# Design review: a minibinder against an LRR domain protein from Paniceae

The starting design was a 73-residue minibinder built from β-strands and two helices, and it had no reliably defined position on its target, the At1g61320/AtMIF1 LRR domain-containing protein from Paniceae. All structures and binding effects described here were predicted by computation, not measured in a laboratory.

Target sequence: MLTLQFPSRLQVSRVLQHSEKFAGLKEMTLCILTYWKRRIRFVALVLKAAPLVETLKLKVQGYLRQKELNIRWPQNFTATSLRTFSIEGFGGESELVQLFFFLLRRSPVLKTLIIDTARVKYLRLGEWEIKRSEYAMRRNFAREVAQTRLAPNVPSAVKPSIM

Starting design: MSENEVEIYYQSGSKLRKLVFKNPEELAKGSLIIKFKNDGKVKWILLILASGRIYEITEESADKILKIVSKLQ

Folding the sequences together gives this model.
Amino acid sequence: MLTLQFPSRLQVSRVLQHSEKFAGLKEMTLCILTYWKRRIRFVALVLKAAPLVETLKLKVQGYLRQKELNIRWPQNFTATSLRTFSIEGFGGESELVQLFFFLLRRSPVLKTLIIDTARVKYLRLGEWEIKRSEYAMRRNFAREVAQTRLAPNVPSAVKPSIM
Amino acid sequence: MSENEVEIYYQSGSKLRKLVFKNPEELAKGSLIIKFKNDGKVKWILLILASGRIYEITEESADKILKIVSKLQ
């Protein structure tokens, strides 16, 4: 059995806050490789470091069996430029639902929300395969979560798409 | 190169430099890859290690890491 040790403290937020590479960025794709439940709060940290980002595409290697986490989201955060949020690999996990509500509350200019339940699996050269027919029953559950938990809370100014 | 190693190339100033990881599964599980685009084109790809170290890596290097991740499920 392979046991993974995670450092007790990540200094990612400290480095991201001081990086000039993020300050002018308008479009970002985040591909979270492993342990995305523990790392999903990094979405907020990255957006805080990149205040001009208008389009965020999140890709998770989803449908993982892991215990649910109650994420401590940053206070006093606004994604002032975020117009489009896309998530691929939405499996209905509560951590993704938490992220959704966090972004909705903190993104005053959001116009487009794309929720894709297709399983994301690596294919080639930084691109992820979207498996649209795989996991059909689990995808139906994930769509029901999005339609019953998320869509009713989307403001009228936001155009949702659930796939 | 050994089957237990992966070589990653990163930008250091104007030069590409090499990192060698002797445990590629630990690298894949402990890292985060961020792709940054402007105008629909990839501008850079960042590898963020669990330690917090950040490297601007090549697309080929990112592909190696992502292939390892796909084998782990």

Each design was made from, and compared with, the best one up to that point, called the parent.

## The binder's strands, helices and loop position 50

The first design changed binder Phe36 to Met in strand 3 and Asp63 to Glu in helix 2, and predicted binding was weaker. Neither it nor the parent had a dependable placement on the target, so no contact explained the loss.

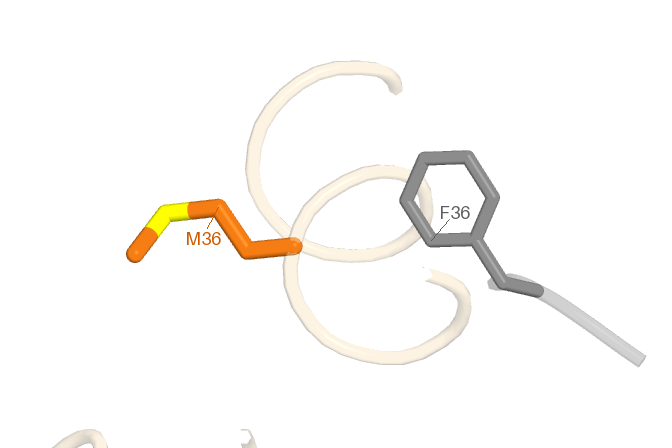
Phe36 to Met, with the old binder laid onto the new pose; close-ups show old side chains in gray, new ones in orange and target residues in blue, though none is near enough here. These views use one predicted model apiece and draw its polar contacts as dashes; the text goes by what most predictions agree on, which may be fewer bonds.

Changing Ile34 to Gln and Asp63 to Trp was predicted to be deleterious. Strand 3 gained a polar group and helix 2 traded a charge for a large ring, but the binding geometry remained unresolved.

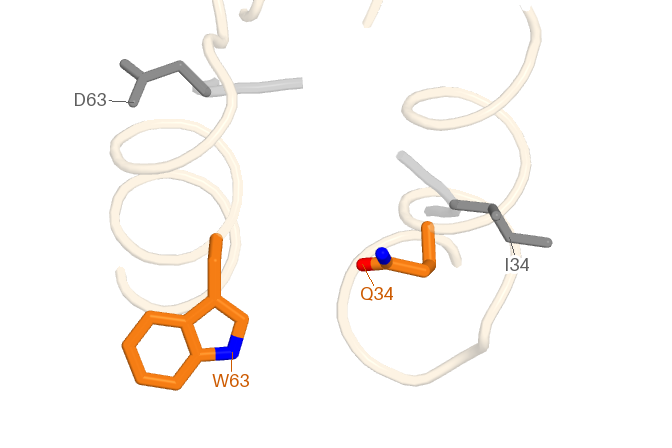
Ile34 to Gln and Asp63 to Trp, with the old binder laid onto the new pose and no target residue nearby.

Val69 to Ala was predicted to be neutral. Trimming this helix 2 side chain left the binder's position uncertain, and the parent was retained.

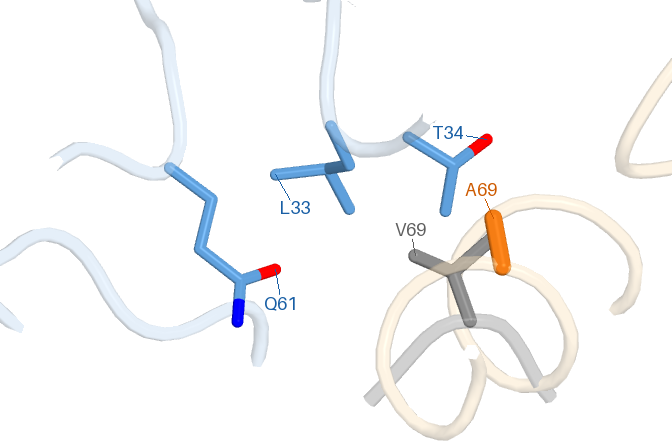
Val69 to Ala, with target Leu33, Thr34 and Gln61.

Ile34 to Leu with Ala50 to Thr was predicted to be tolerated, without a gain. Moving a branch point in strand 3 and adding a hydroxyl in a loop produced no clear interface, and neither substitution was kept.

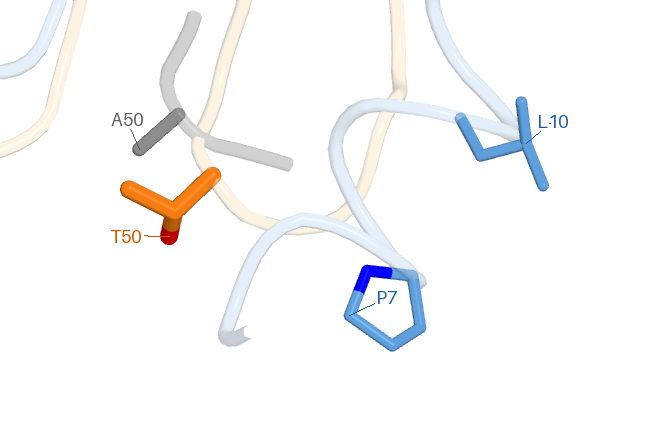
Ala50 to Thr, with target Pro7 and Leu10.

Ala28 to Gln in helix 1, paired with Glu56 to Val in strand 5, was expected to hurt binding. There were no trustworthy contacts from which to infer a cause.

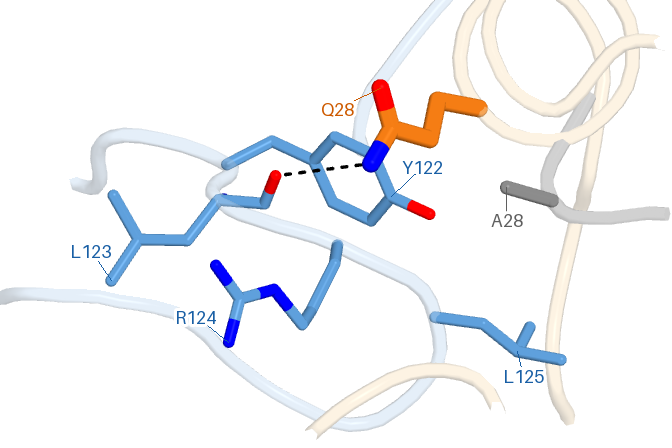
Ala28 to Gln, with target Tyr122, Leu123, Arg124 and Leu125.

Gly30 to Asn with Ala50 to Ser was predicted to diminish binding. Replacing glycine may have restricted the backbone at the end of helix 1, but the complex was too uncertain to tell.

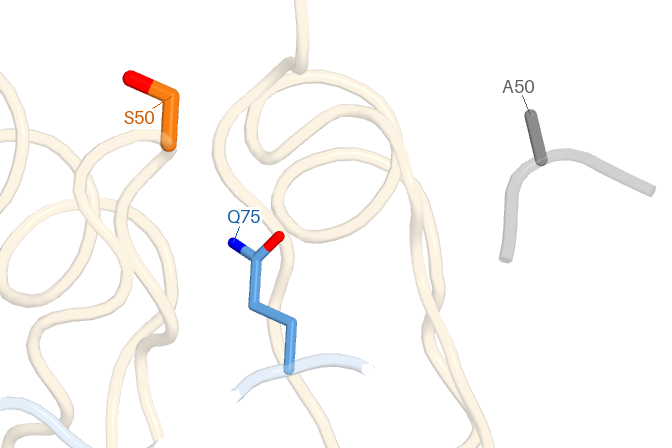
Ala50 to Ser near target Gln75, with the old binder laid onto the new pose.

With Leu32 to Ile and Ala50 to Ser, predicted binding was far stronger. The binder now took up a well-defined position, with its Ile32 in strand 3 nestled against target Ile32, Arg39 and Phe42, while its Ser50 only grazed target Gln5 and Arg39. Isoleucine branches at the β-carbon and favors strands, so it may have steadied strand 3 while fitting this largely nonpolar patch. Ser50 had already appeared without a gain, making Ile32 the likelier contributor, although neither was tested alone. This design became the parent.

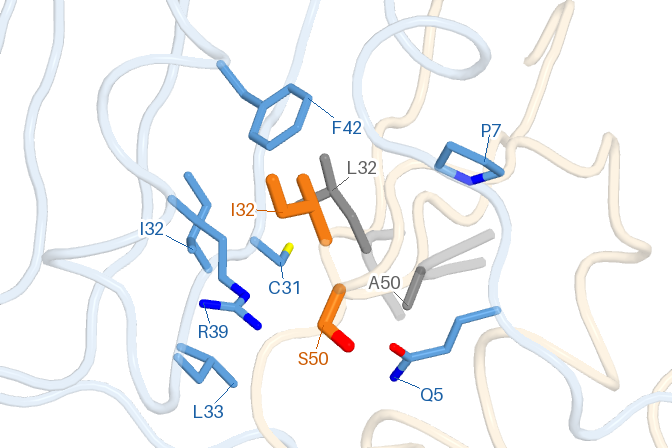
Leu32 to Ile and Ala50 to Ser, with target residues including Gln5, Ile32, Arg39 and Phe42.

## The patch around target Phe22

Phe36 to Tyr with Glu56 to Gln was predicted to be severely damaging. In the parent, binder Phe36 lay among target Phe22, Leu25, Met28 and Val46, and binder Glu56 formed a salt bridge with target Lys21. The new design could not be placed reliably. Burying a hydroxyl among hydrophobic groups, removing the charge, or both could have been responsible.

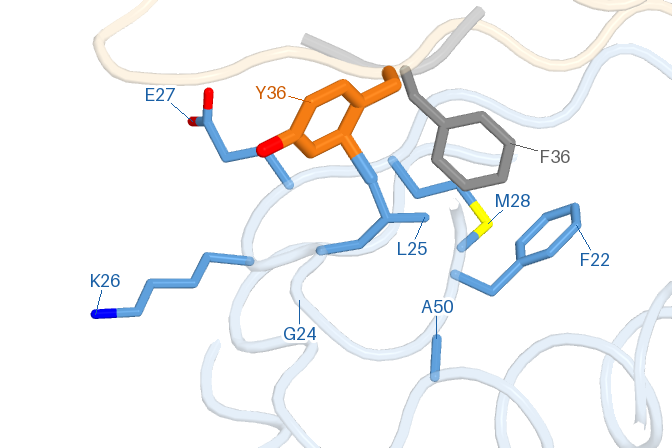
Phe36 to Tyr, with target residues including Phe22, Leu25, Met28 and Ala50.

Phe36 to Tyr was next combined with Glu59 to Gln, and predicted binding was much weaker. The defined interface was lost again, although binder Glu59 had only brushed target Leu125. The shared tyrosine was therefore the main suspect, plausibly because its hydroxyl would have to shed water in a nonpolar pocket.

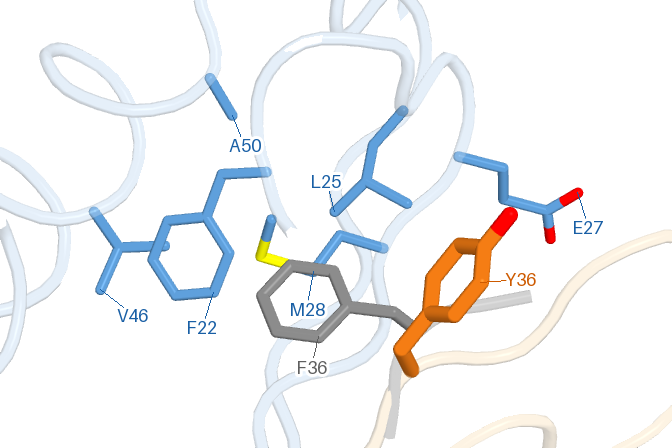
Phe36 to Tyr, with target residues including Phe22, Leu25, Met28 and Val46.

## Helix 1 beside target Thr34 and Tyr35

Lys29 to Ser was predicted to be beneficial. The binder's lysine had rested against target Tyr35, whereas serine made only glancing contact with Thr34 and Tyr35. The binder shifted: its Ser31 gained packing and a backbone hydrogen bond with target Leu33, and its Ser70 met target Tyr122. In exchange, binder Glu56 lost its salt bridge to target Lys21, and binder Asp63 lost its hydrogen bond and packing with Tyr122. The shorter side chain may have let the start of strand 3 settle closer. Ser29 was carried forward.

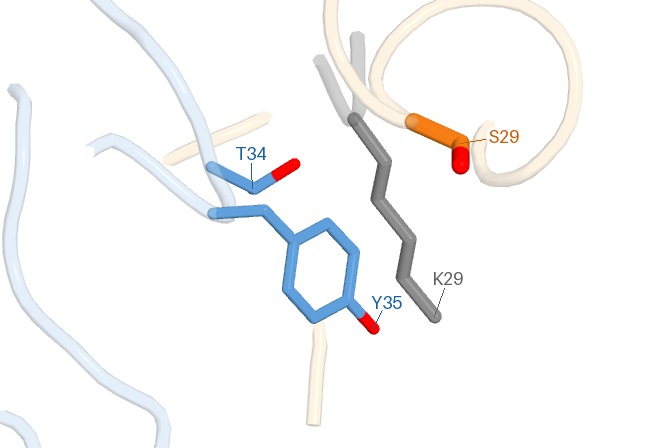
Lys29 to Ser, with target Thr34 and Tyr35.

## The paired strands and helix 2

Lys37 to Pro with Ser70 to Ala was expected to hurt binding greatly. Binder Lys37 had leaned on target Glu27 and shared a backbone hydrogen bond with it, while binder Ser70 had touched target Tyr122. No dependable arrangement remained. Proline lacks an amide hydrogen and fits poorly into strands, which offered an explanation, but this pair did not separate the two effects.

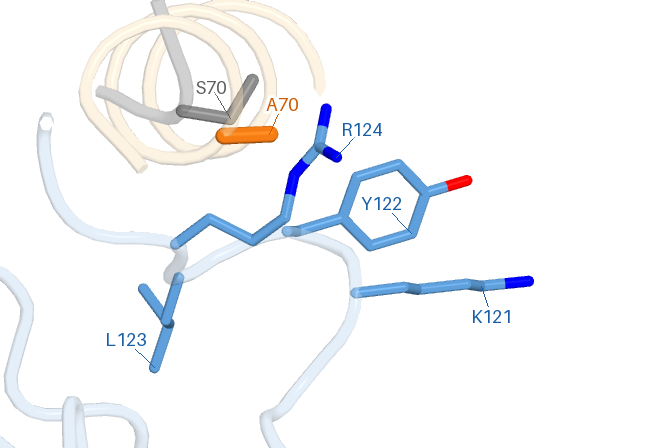
Ser70 to Ala beside target Lys121 through Arg124, with the variant laid onto the parent's pose.

Ile33 to Val alone was predicted to diminish binding sharply. Binder Ile33 had formed a backbone hydrogen bond with target Cys31 and packed against target Leu33; with valine, the binder's position became uncertain. Valine can make the same backbone bond, so reduced side-chain reach was a possible cause, though the contacts did not account for so large an effect.

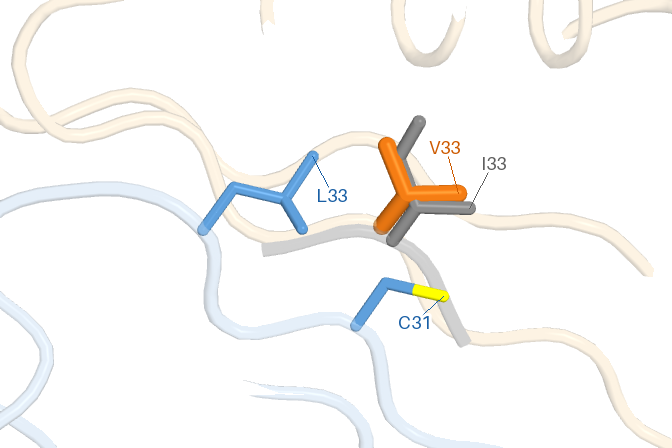
Ile33 to Val, with target Cys31 and Leu33.

Lys37 to Pro with Leu66 to Phe was predicted to be strongly deleterious. The parent's contacts from Lys37 to target Glu27 and from Leu66 to target Tyr122 gave way to an unresolved complex. Proline may again have disturbed strand pairing, obscuring any effect of the larger ring in helix 2.

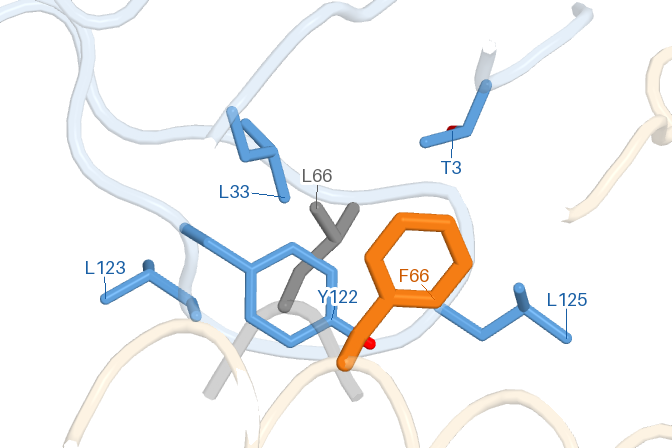
Leu66 to Phe, with target residues including Leu33, Tyr122 and Leu125.

For Phe36 to Val with Leu66 to Phe, predicted binding was far weaker, and the binder had no clear placement. Valine probably could not fill the space among target Phe22, Leu25, Met28 and Val46, while binder Phe66 might have crowded target Tyr122. Either could have caused the loss.

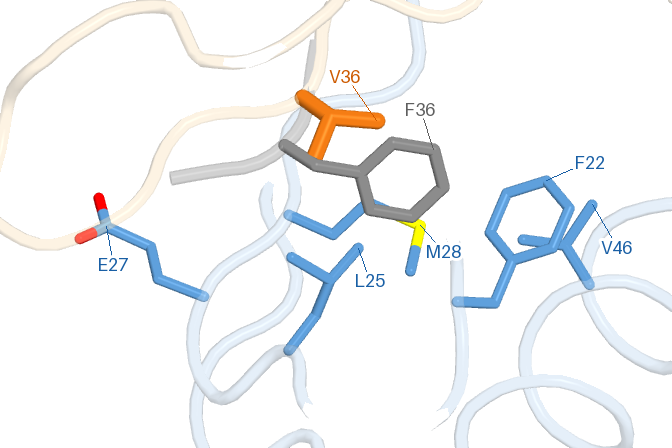
Phe36 to Val, with target Phe22, Leu25, Glu27, Met28 and Val46.

## The flanks at target Tyr35 and Phe22

Ala28 to Leu with Ile45 to Phe was predicted to boost binding. Binder Ala28 had made a backbone hydrogen bond to target Thr34; Leu28 instead made one to Arg39 and lay against Tyr35. In binder strand 4, Ile45 had lacked a consistent contact, whereas Phe45 reached target Lys21 and Phe22. Both larger side chains plausibly buried more nonpolar surface, and neither could be credited alone.

The binder also moved. Its Ser31 gained a backbone hydrogen bond to target Arg39, its Ile33 packed against target Cys31, and its Phe36 reached target Ala50. Backbone hydrogen bonds were lost from binder Gly30 to target Thr34 and Arg39, and from binder Ser31 to target Leu33. Both substitutions passed into the new parent.

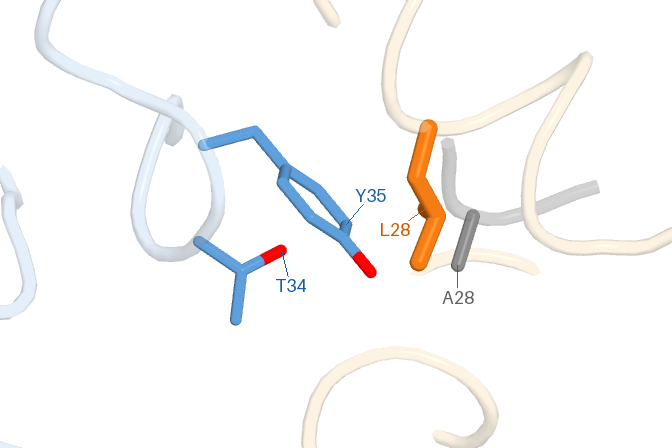
Ala28 to Leu, with target Thr34 and Tyr35.

## The strand edge at target Glu27

Lys37 to Pro on its own was predicted to be highly damaging. Where the lysine had paired its backbone with target Glu27 and packed against it, no defined interface survived. Proline was thus sufficient for a loss like those of the earlier pairs containing it, probably by distorting the strand.

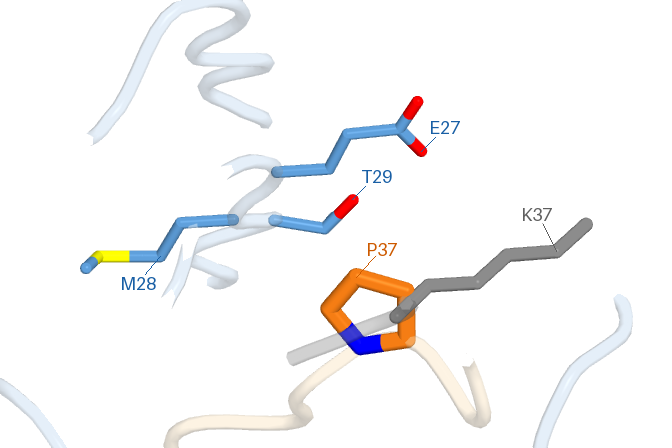
Lys37 to Pro, with target Glu27, Met28 and Thr29.

## The helix face at target Arg39 and Phe42

Binder Ile32 to Val was predicted to be deleterious. Valine kept the contact with target Ile32 but no longer reached Arg39 or Phe42. Elsewhere, binder Ser29 gained packing with target Tyr35, and binder Gln73 lost it with target Gln61. Because valine is also β-branched, and the equally sized leucine had belonged to a poorer design, isoleucine's advantage seemed to combine reach with shape.

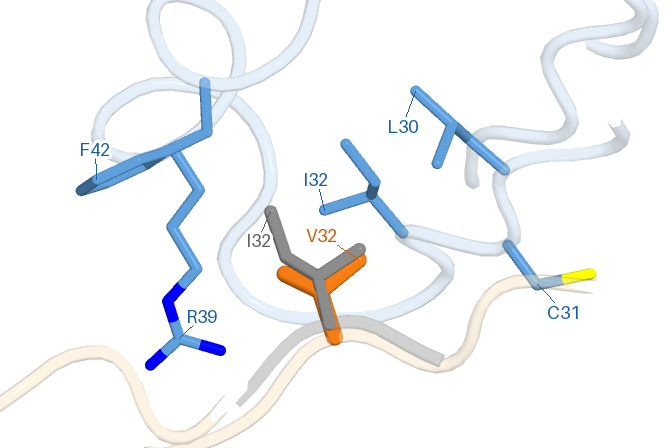
Binder Ile32 to Val, with target Leu30, Cys31, Ile32, Arg39 and Phe42.

Leu49 to Ala was expected to hurt binding. This binder loop residue kept its backbone hydrogen bond to target Gln11 and its contact with Phe42, but lost its packing against Arg39. A new contact between binder Ile54 and target Val15 apparently did not make up for the smaller side chain.

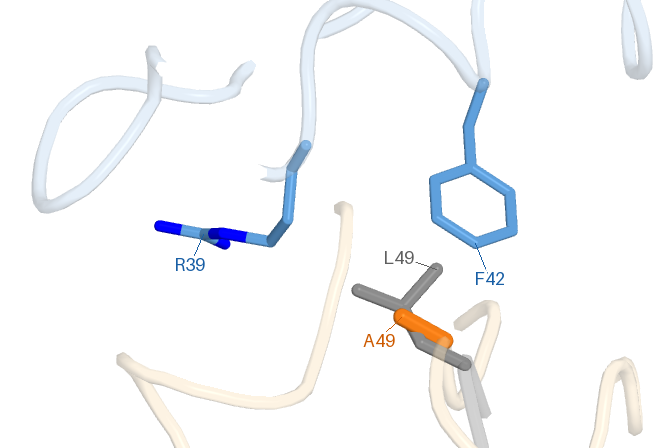
Leu49 to Ala, with target Arg39 and Phe42.

## The whole interface

The best design carried Ala28 to Leu, Lys29 to Ser, Leu32 to Ile, Ile45 to Phe and Ala50 to Ser. Its modelled interface was well defined, and its predicted binding was far stronger than that of the starting design.

Final design: MSENEVEIYYQSGSKLRKLVFKNPEELLSGSIIIKFKNDGKVKWFLLILSSGRIYEITEESADKILKIVSKLQ

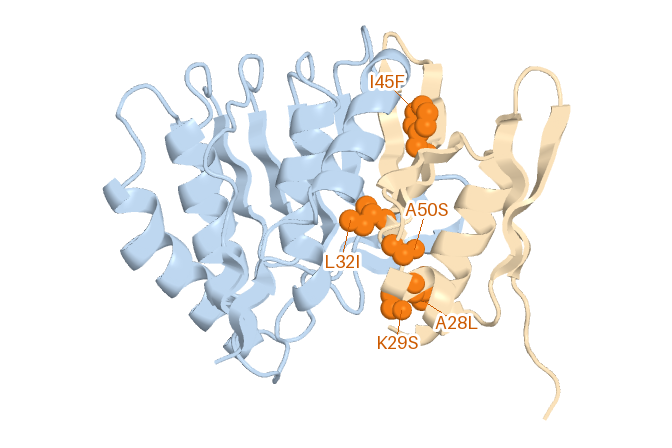
The final complex, with the target in pale blue, the binder in pale orange and the side chains that differ from the start as orange spheres.

The predictions favored a binder strand paired with the target's strand edge, through backbone hydrogen bonds from binder positions 33, 35 and 37 to target Cys31, Thr29 and Glu27. Closely fitted hydrophobic side chains accompanied that pairing: isoleucine at binder positions 32 and 33, and probably phenylalanine at 36. Around the strand, they favored leucine at 49 against target Arg39 and Phe42, a small serine at 29, and Leu28 with Phe45 as a pair. Binder Ile34 also met target Met28, Leu30 and Val46, and helix 2 covered target Tyr122, but the preferences there remained unsettled.

The predictions argued against proline at binder position 37 and against shortening Ile32, Ile33 or Leu49. Tyrosine or valine at 36 and phenylalanine at 66 also looked risky, although each was tried only alongside another substitution.